Client: My target is an ArsR/SmtB family metalloregulator, a transcription factor from Actinomadura: MPDQAASSSRPEPDLGCGAAVEPPSEKLREFLKGLASEQRQQMLELFAGGVELTVGTVAERLGIGQSNASQQLALLRRGGLLTSRKDGKQVRYRVDTPAVERSLTELQNYLRTCCPPTKGDAAGA

My starting design is a nanobody: QVQLVESGGGLVQAGDSLRLSCAASGRTFSTYPYGWFRQALGKEREFVAVIYLSGSITYYTDSVKGRFTISRDNAKNTVYLQMNSLKPEDTAVYYCARVRPGDGSGPFSGGWYAYWGQGTQVTVSS

This is the structural model for those sequences.
Amino acid sequence: MPDQAASSSRPEPDLGCGAAVEPPSEKLREFLKGLASEQRQQMLELFAGGVELTVGTVAERLGIGQSNASQQLALLRRGGLLTSRKDGKQVRYRVDTPAVERSLTELQNYLRTCCPPTKGDAAGA
Amino acid sequence: QVQLVESGGGLVQAGDSLRLSCAASGRTFSTYPYGWFRQALGKEREFVAVIYLSGSITYYTDSVKGRFTISRDNAKNTVYLQMNSLKPEDTAVYYCARVRPGDGSGPFSGGWYAYWGQGTQVTVSS
């Protein structure tokens, strides 16, 4: 459902990106910030299979200090990549799959709006 | 269902090398860590190595560090264990294993793994 279906007679935007592009939401920006570190990408791998991990376990497995692990986990949570819950006296982190799916959808929509296929793509490939 | 089939075992002399393979069937190979365990006659099964999704995170038991290398090929759904400078103490049945979801026990315990292969024998003569 293209917003630029051009229901009006106005000319198409020049330069490839649509004039109606909204800026990324704050939530999407935090998601991208969370992913923008090789260390945090490796940290995310530890959550494979849907496991829940404590700060201490993450620190041990990556060979980093607990304060550093706590800060990195907080960045991943702020970005919507992880969520946490209390389990007795411990806080356990896990992947926040619904939040990740929402961010991926928003990112895809943003990029498609910015750089949509041109009129000739289907014919000129 | 996940099936794991190990191959590449055999009889070798101390100092030789072997490469074990673990072929995984089923979907989602690339989304799980995989481990190698071994069991010598009369002993408990012990952790050897584990590899995470991209292959950038690996852990080894101390006795094999510097000699064994775990790797994976996500396009072929296969995990490998390259075993160099083999010692008689490495003699064991080697098992490939896939992680059990939702377990917080960690990669060094067999209880973290839900699916196991049938094993391949490695025998190192002095």
């Amino acid at each position: 459902m293209p917003d630029q279906a051009a229901s009006s007679s106005r000319p198409e935007p020049d330069l490839g990106c649509g004039a109606a592009v909204e800026p990324p939401s704050e939530k999407l920006r935090e998601f991208l910030k969370g992913l923008a570190s090789e260390q945090r990408q490796q940290m995310l791998e530890l959550f494979a299979g849907g496991v829940e991990l404590t700060v201490g376990t993450v620190a041990e497995r990556l060979g980093i200090g607990q304060s550093n692990a706590s800060q990195q986990l907080a960045l991943l949570r702020r970005g919507g990549l992880l969520t946490s819950r209390k389990d007795g006296k411990q806080v356990r982190y896990r992947v926040d799959t619904p939040a990740v799916e929402r961010s991926l959808t928003e990112l895809q929509n943003y990029l498609r709006t910015c750089c949509p296929p041109t009129k000739g793509d289907a014919a000129g490939a | 269902q996940v099936q794991l089939v190990e191959s590449g075992g055999g009889l070798v002399q101390a100092g030789d090398s072997l490469r074990l393979s673990c072929a995984a069937s089923g979907r989602t190979f690339s989304t799980y860590p995989y481990g190698w365990f071994r069991q010598a006659l009369g002993k408990e099964r012990e952790f050897v190595a584990v590899i995470y999704l991209s292959g950038s995170i690996t852990y080894y038991t101390d006795s094999v560090k510097g000699r064994f290398t775990i790797s994976r090929d996500n396009a072929k759904n296969t995990v490998y264990l390259q075993m160099n400078s083999l010692k008689p103490e490495d003699t064991a049945v080697y098992y490939c294993a896939r992680v059990r979801p939702g377990d917080g026990s960690g990669p060094f315990s067999g209880g973290w793994y839900a699916y196991w292969g049938q094993g391949t024998q490695v025998t190192v003569s002095s």

How does it sit?

Consultant: Mostly through CDR2, with each chain numbered sequentially rather than by an antibody scheme. The binder's Tyr52, Leu53 and Ser54 gather around the target's helical Glu45, with Leu53 and Ser54 hydrogen bonding to it. Binder Ile57 rests on target Gln42, while binder Tyr59 and Pro107 meet target Arg61. In CDR1, Tyr32 and Pro33 cover the target's loop at Gly49 and Ala48. All structures and outcomes here are computed predictions about the interface, not measurements.

Client: Is predicted binding preserved, improved, or reduced with glutamate in place of Asp103 in CDR3?

Consultant: Preserved. The aspartate only grazes target Val51. The longer glutamate forms a salt bridge with target Arg85 but also approaches the negative charge of target Glu52, so gain and cost may cancel. Binder Ser56 also picks up a hydrogen bond to target Gln42. The starting sequence remains the working design.

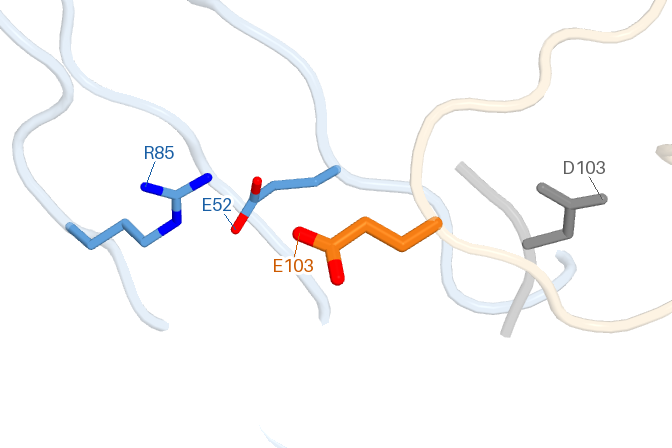
Glutamate in place of Asp103 with target Glu52 and Arg85, showing the old side chain in gray, the new in orange and target residues in blue. The close-ups each come from a single predicted structure, whose polar contacts are dashed; only those that persist from model to model count as bonds in the text.

Client: Tell me whether leucine in place of Ile57 in CDR2 raises, lowers, or preserves modelled binding.

Consultant: Raises it. Isoleucine touches target Gln42, and leucine keeps that contact while reaching target Leu46 and Leu62. Branching farther from the backbone probably lets it settle against this hydrophobic patch. The Ser56 hydrogen bond appears here too, though it brought no net gain in the previous mutant. Leu57 joins the working design.

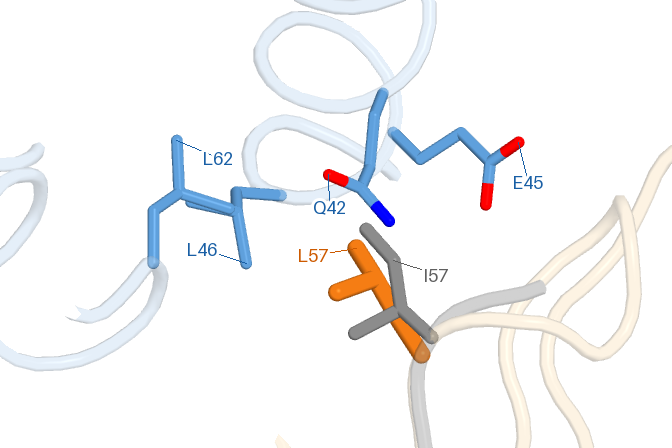
Leucine in place of Ile57, with target Gln42, Glu45, Leu46 and Leu62.

Client: Does isoleucine in place of Tyr52 in CDR2 leave predicted binding unchanged?

Consultant: No, it goes down sharply. In the working design the tyrosine lies against target Glu45, Leu46 and Ala48, whereas this mutant has no reliable docked arrangement. A short, branched side chain probably cannot cover the same surface as a flat ring.

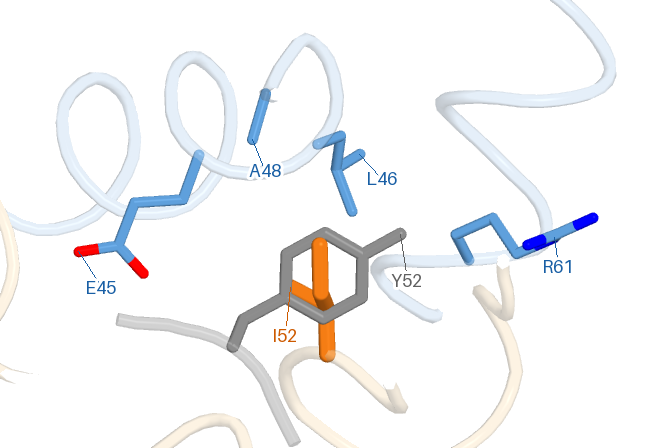
Isoleucine in place of Tyr52, with target Glu45, Leu46, Ala48 and Arg61.

Client: With phenylalanine in place of Tyr52, is binding expected to be preserved, improved, or reduced?

Consultant: Reduced. The ring still meets target Glu45 and Leu46, but the contact with Ala48 is gone. Since only the hydroxyl is removed, that group seems to help the fit, although no hydrogen bond from it is evident. Tyr52 stays.

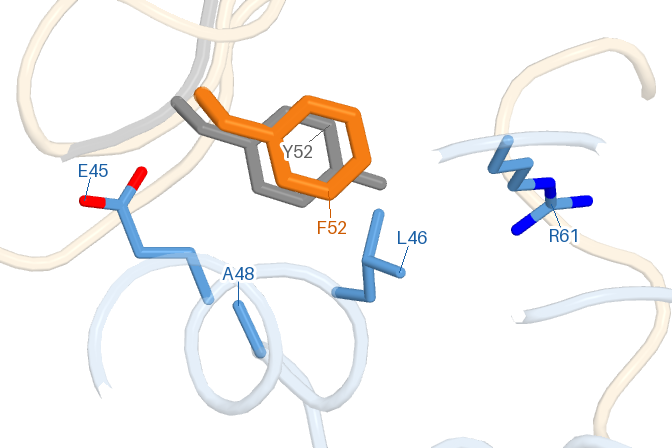
Phenylalanine in place of Tyr52, with target Glu45, Leu46, Ala48 and Arg61.

Client: Would glycine in place of Pro101 in CDR3 raise, lower, or preserve predicted binding?

Consultant: Lower it. Both residues merely brush target Gly49, so the contacts don't explain the loss. Proline restricts the backbone while glycine frees it, and the loop may become less well held.

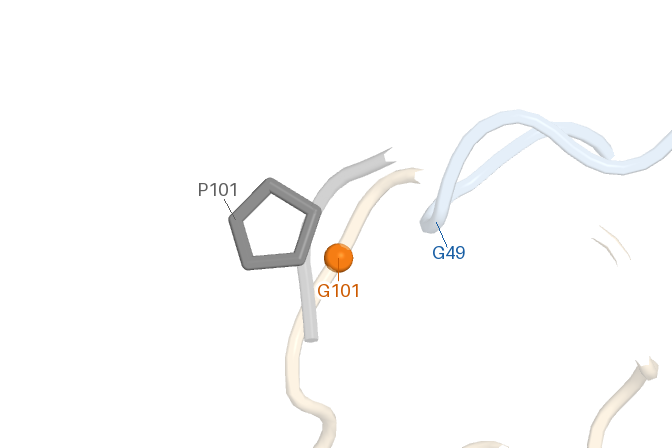
Glycine in place of Pro101, with target Gly49.

Client: Does tyrosine in place of Pro107 in CDR3 leave modelled binding unchanged?

Consultant: No, it goes down. Tyrosine leans on target Arg61 just as proline does, and its larger ring finds no new partner. Proline's compact shape or its backbone constraint may be what suits this spot.

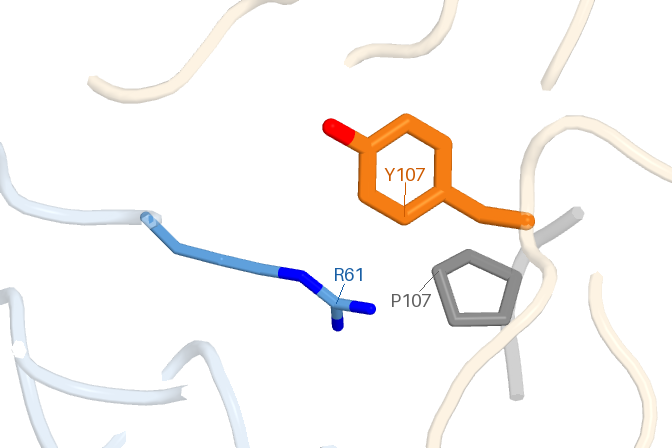
Tyrosine in place of Pro107, with target Arg61.

Client: Is predicted binding preserved, improved, or reduced by tyrosine in place of Ser54 in CDR2?

Consultant: Reduced. Serine hydrogen bonds to target Glu45 through both backbone and side chain. Tyrosine rests against that glutamate but loses those bonds. Its hydroxyl probably sits too far out to reach the carboxylate the way serine's does.

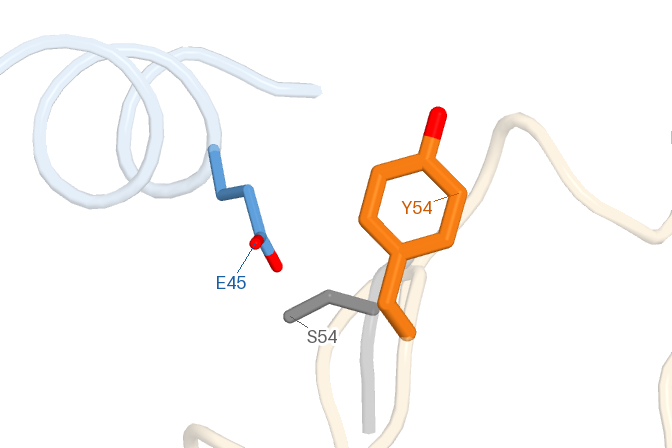
Tyrosine in place of Ser54, with target Glu45.

Client: Say whether methionine in place of Tyr52 raises, lowers, or preserves expected binding.

Consultant: Lowers it greatly. The tyrosine's contacts with target Glu45, Leu46 and Ala48 give way to a complex that cannot be modelled with confidence. Methionine is long and hydrophobic but flexible, which suggests the site needs a rigid face.

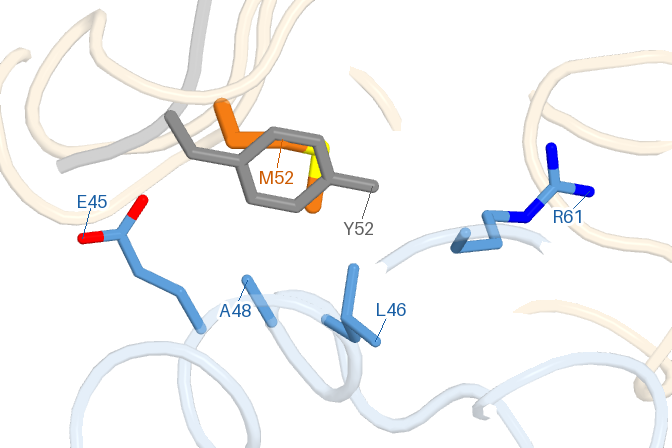
Methionine in place of Tyr52, with target Glu45, Leu46, Ala48 and Arg61.

Client: Does phenylalanine in place of Pro101 leave computed binding unchanged?

Consultant: No, it falls a long way. Proline's light touch on target Gly49 is lost, and the new ring makes no consistent contact. That seems too little to explain the drop. With glycine also faring worse, the likelier inference is that proline shapes CDR3.

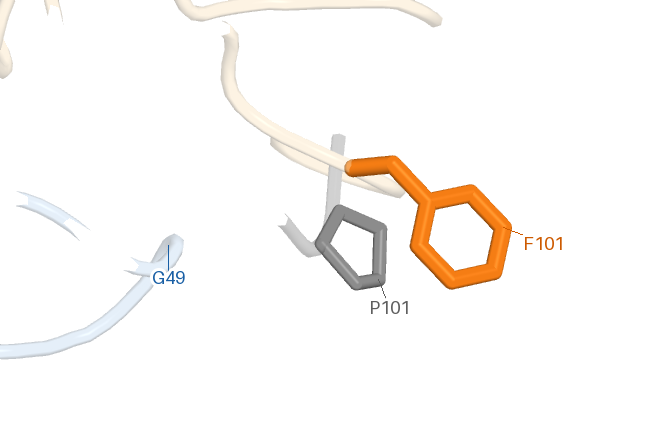
Phenylalanine in place of Pro101, with target Gly49.

Client: Following leucine in place of Phe108 in CDR3, is modelled binding preserved, improved, or reduced?

Consultant: Greatly reduced. In the working design the phenylalanine lies against target Arg61, and with leucine the nanobody finds no dependable position. Aromatic faces pair well with arginine, which leucine cannot imitate. The ring may also brace the binder's own loop.

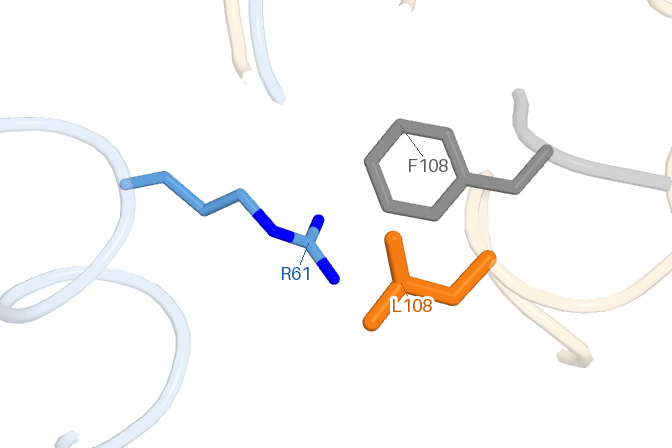
Leucine in place of Phe108, with target Arg61.

Client: Does aspartate in place of Ser54 raise, lower, or preserve predicted binding?

Consultant: It lowers it severely, leaving no trustworthy pose. Serine donates a side-chain hydrogen bond to target Glu45, whereas aspartate would set one negative charge against another. Taken with the tyrosine mutant, this points to a need for a small, neutral donor.

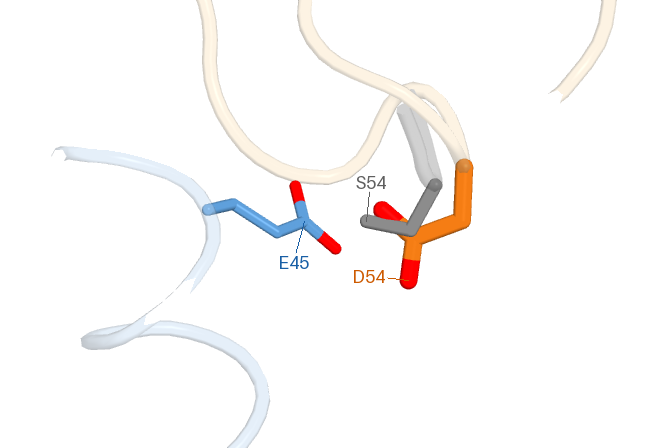
Aspartate in place of Ser54, laid onto the working design's pose, with target Glu45.

Client: Is expected binding unchanged with threonine in place of Tyr52?

Consultant: No, it drops steeply, and the placement becomes uncertain. Threonine has a hydroxyl, but it is probably much too short to span target Glu45, Leu46 and Ala48 as tyrosine does.

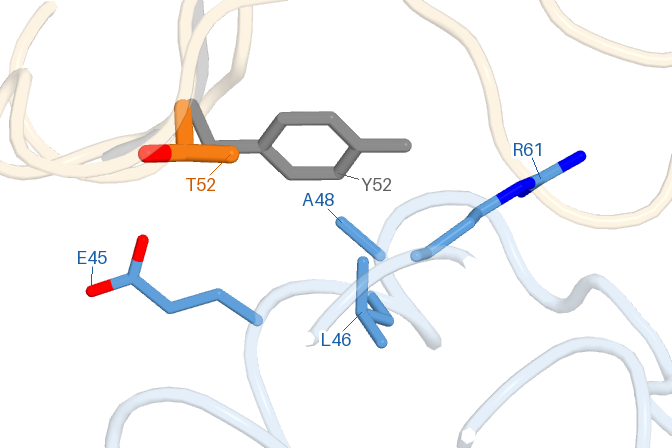
Threonine in place of Tyr52, laid onto the working design's pose, with target Glu45, Leu46, Ala48 and Arg61.

Client: Is predicted binding preserved, improved, or reduced with leucine in place of Pro107?

Consultant: Reduced. Leucine keeps the contact with target Arg61, but the nanobody shifts. Binder Tyr32, Leu53 and Pro101 gain contacts with target Gly49, Ala48 and Gly50 respectively. Meanwhile binder Leu53 stops packing against target Glu45, and binder Ser56 loses its bond to target Gln42. As with tyrosine here, touching the arginine seems insufficient without proline's shape.

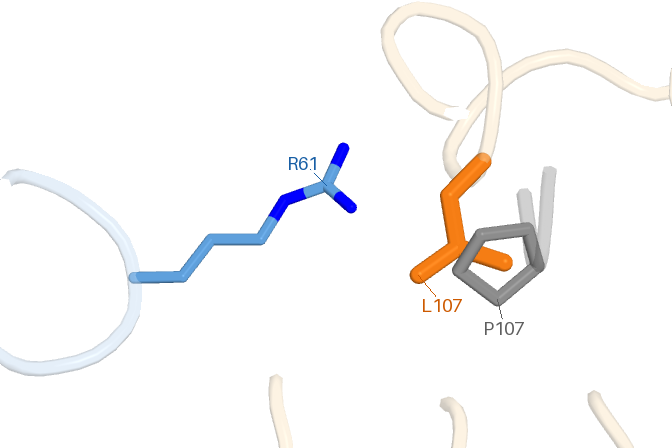
Leucine in place of Pro107, with target Arg61.

Client: Tell me whether histidine in place of Val99 in CDR3 raises, lowers, or preserves computed binding.

Consultant: Lowers it by a lot. Valine hardly reaches target Gly49, while histidine presses on Ala48 and Gly49 and hydrogen bonds to the latter's backbone. Binder Gly104 gains a backbone bond to that glycine too. However, binder Pro33 comes off target Ala48, and binder Trp112 off target Val51. The bulkier ring may crowd its neighbours, although the contacts alone don't account for so large a loss.

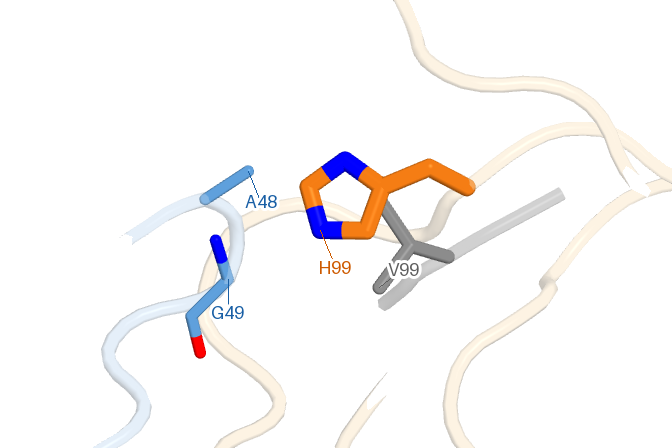
Histidine in place of Val99, with target Ala48 and Gly49.

Client: Does histidine in place of Tyr52 leave predicted binding unchanged?

Consultant: No, it goes far down, with no credible pose to replace tyrosine's fit over target Glu45, Leu46 and Ala48. Histidine is aromatic but smaller and more polar, so ring size and hydrophobic surface both seem to matter. Tyr52 is kept.

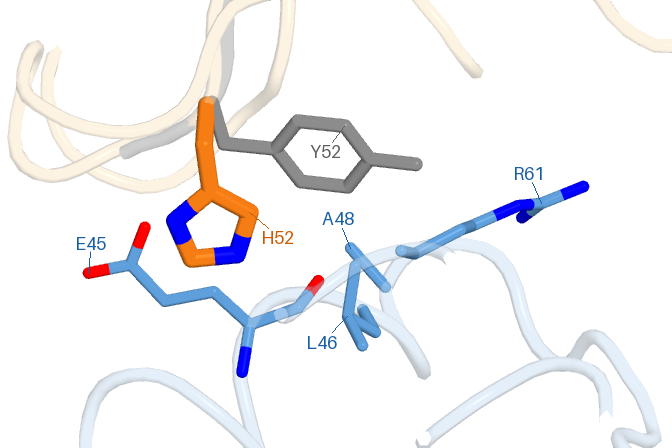
Histidine in place of Tyr52, laid onto the working design's pose, with target Glu45, Leu46, Ala48 and Arg61.

Client: With proline in place of Gly106 in CDR3, is modelled binding preserved, improved, or reduced?

Consultant: Improved. Glycine only skims target Val51, and proline has no lasting target contact, so the effect looks indirect. The nanobody shifts: its Arg100 gains a hydrogen bond to the backbone of target Gly49, its Tyr32 meets that same glycine, and its Leu53 meets target Ala48. Binder Trp112 leaves target Val51. Proline may stiffen the loop in a favorable shape, and it joins the working design.

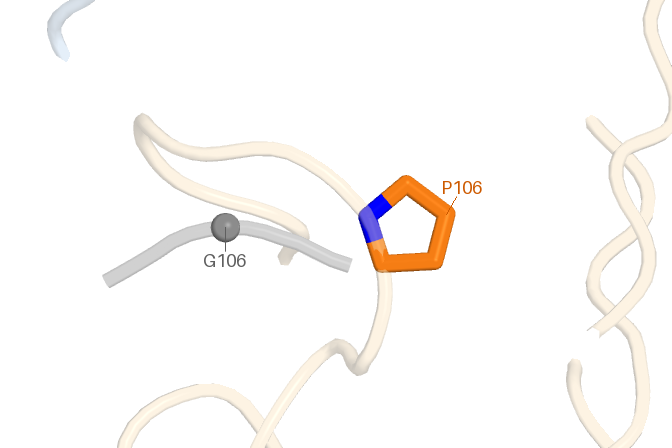
Proline in place of Gly106, with the old binder laid onto the new pose and no target residue near enough to draw.

Client: Which design comes out best overall?

Consultant: The one carrying Leu57 and Pro106: QVQLVESGGGLVQAGDSLRLSCAASGRTFSTYPYGWFRQALGKEREFVAVIYLSGSLTYYTDSVKGRFTISRDNAKNTVYLQMNSLKPEDTAVYYCARVRPGDGSPPFSGGWYAYWGQGTQVTVSS

It is predicted to bind far better than the start, with moderate confidence in the modelled interface.

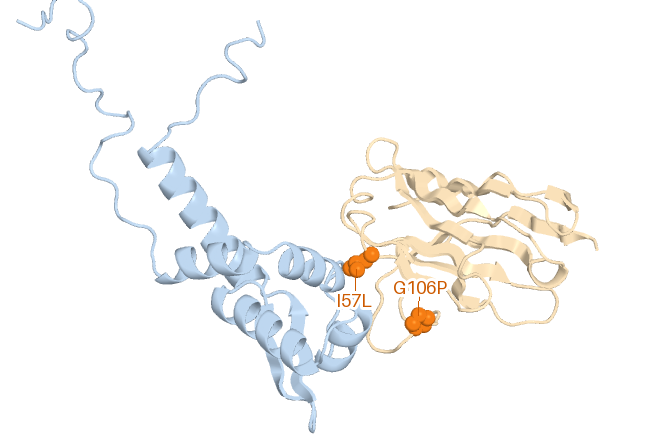
The final complex, with the target in pale blue, the binder in pale orange and the side chains that differ from the start as orange spheres.

Client: So what does this target want from a binder?

Consultant: The predictions favor a close CDR2 fit on the target's helices. Binder position 52 wants tyrosine over target Glu45 and Leu46, with phenylalanine a weaker substitute and the other replacements far worse. Position 54 suits a small donor such as serine, bonding to Glu45 alongside the backbone of binder Leu53. Position 57 favors leucine, reaching target Leu46 and Leu62. Around target Arg61, keep the binder's Tyr59, Pro107 and aromatic Phe108.

In CDR3, the predictions favor prolines at 101, 106 and 107, probably for loop shape. In the final model, binder Arg100 holds target Gly49 and Val51, and the backbones of binder Pro101 and Gly102 bond to target Arg61. Binder Asp103 hydrogen bonds to target Thr54 and Thr57 and forms a salt bridge with target Arg92, though no mutant tests it in that pose.

Avoid negative charge or bulk at binder position 54, histidine in place of Val99, and trading away the loop's prolines. New contacts do not guarantee better predicted binding when they displace existing ones.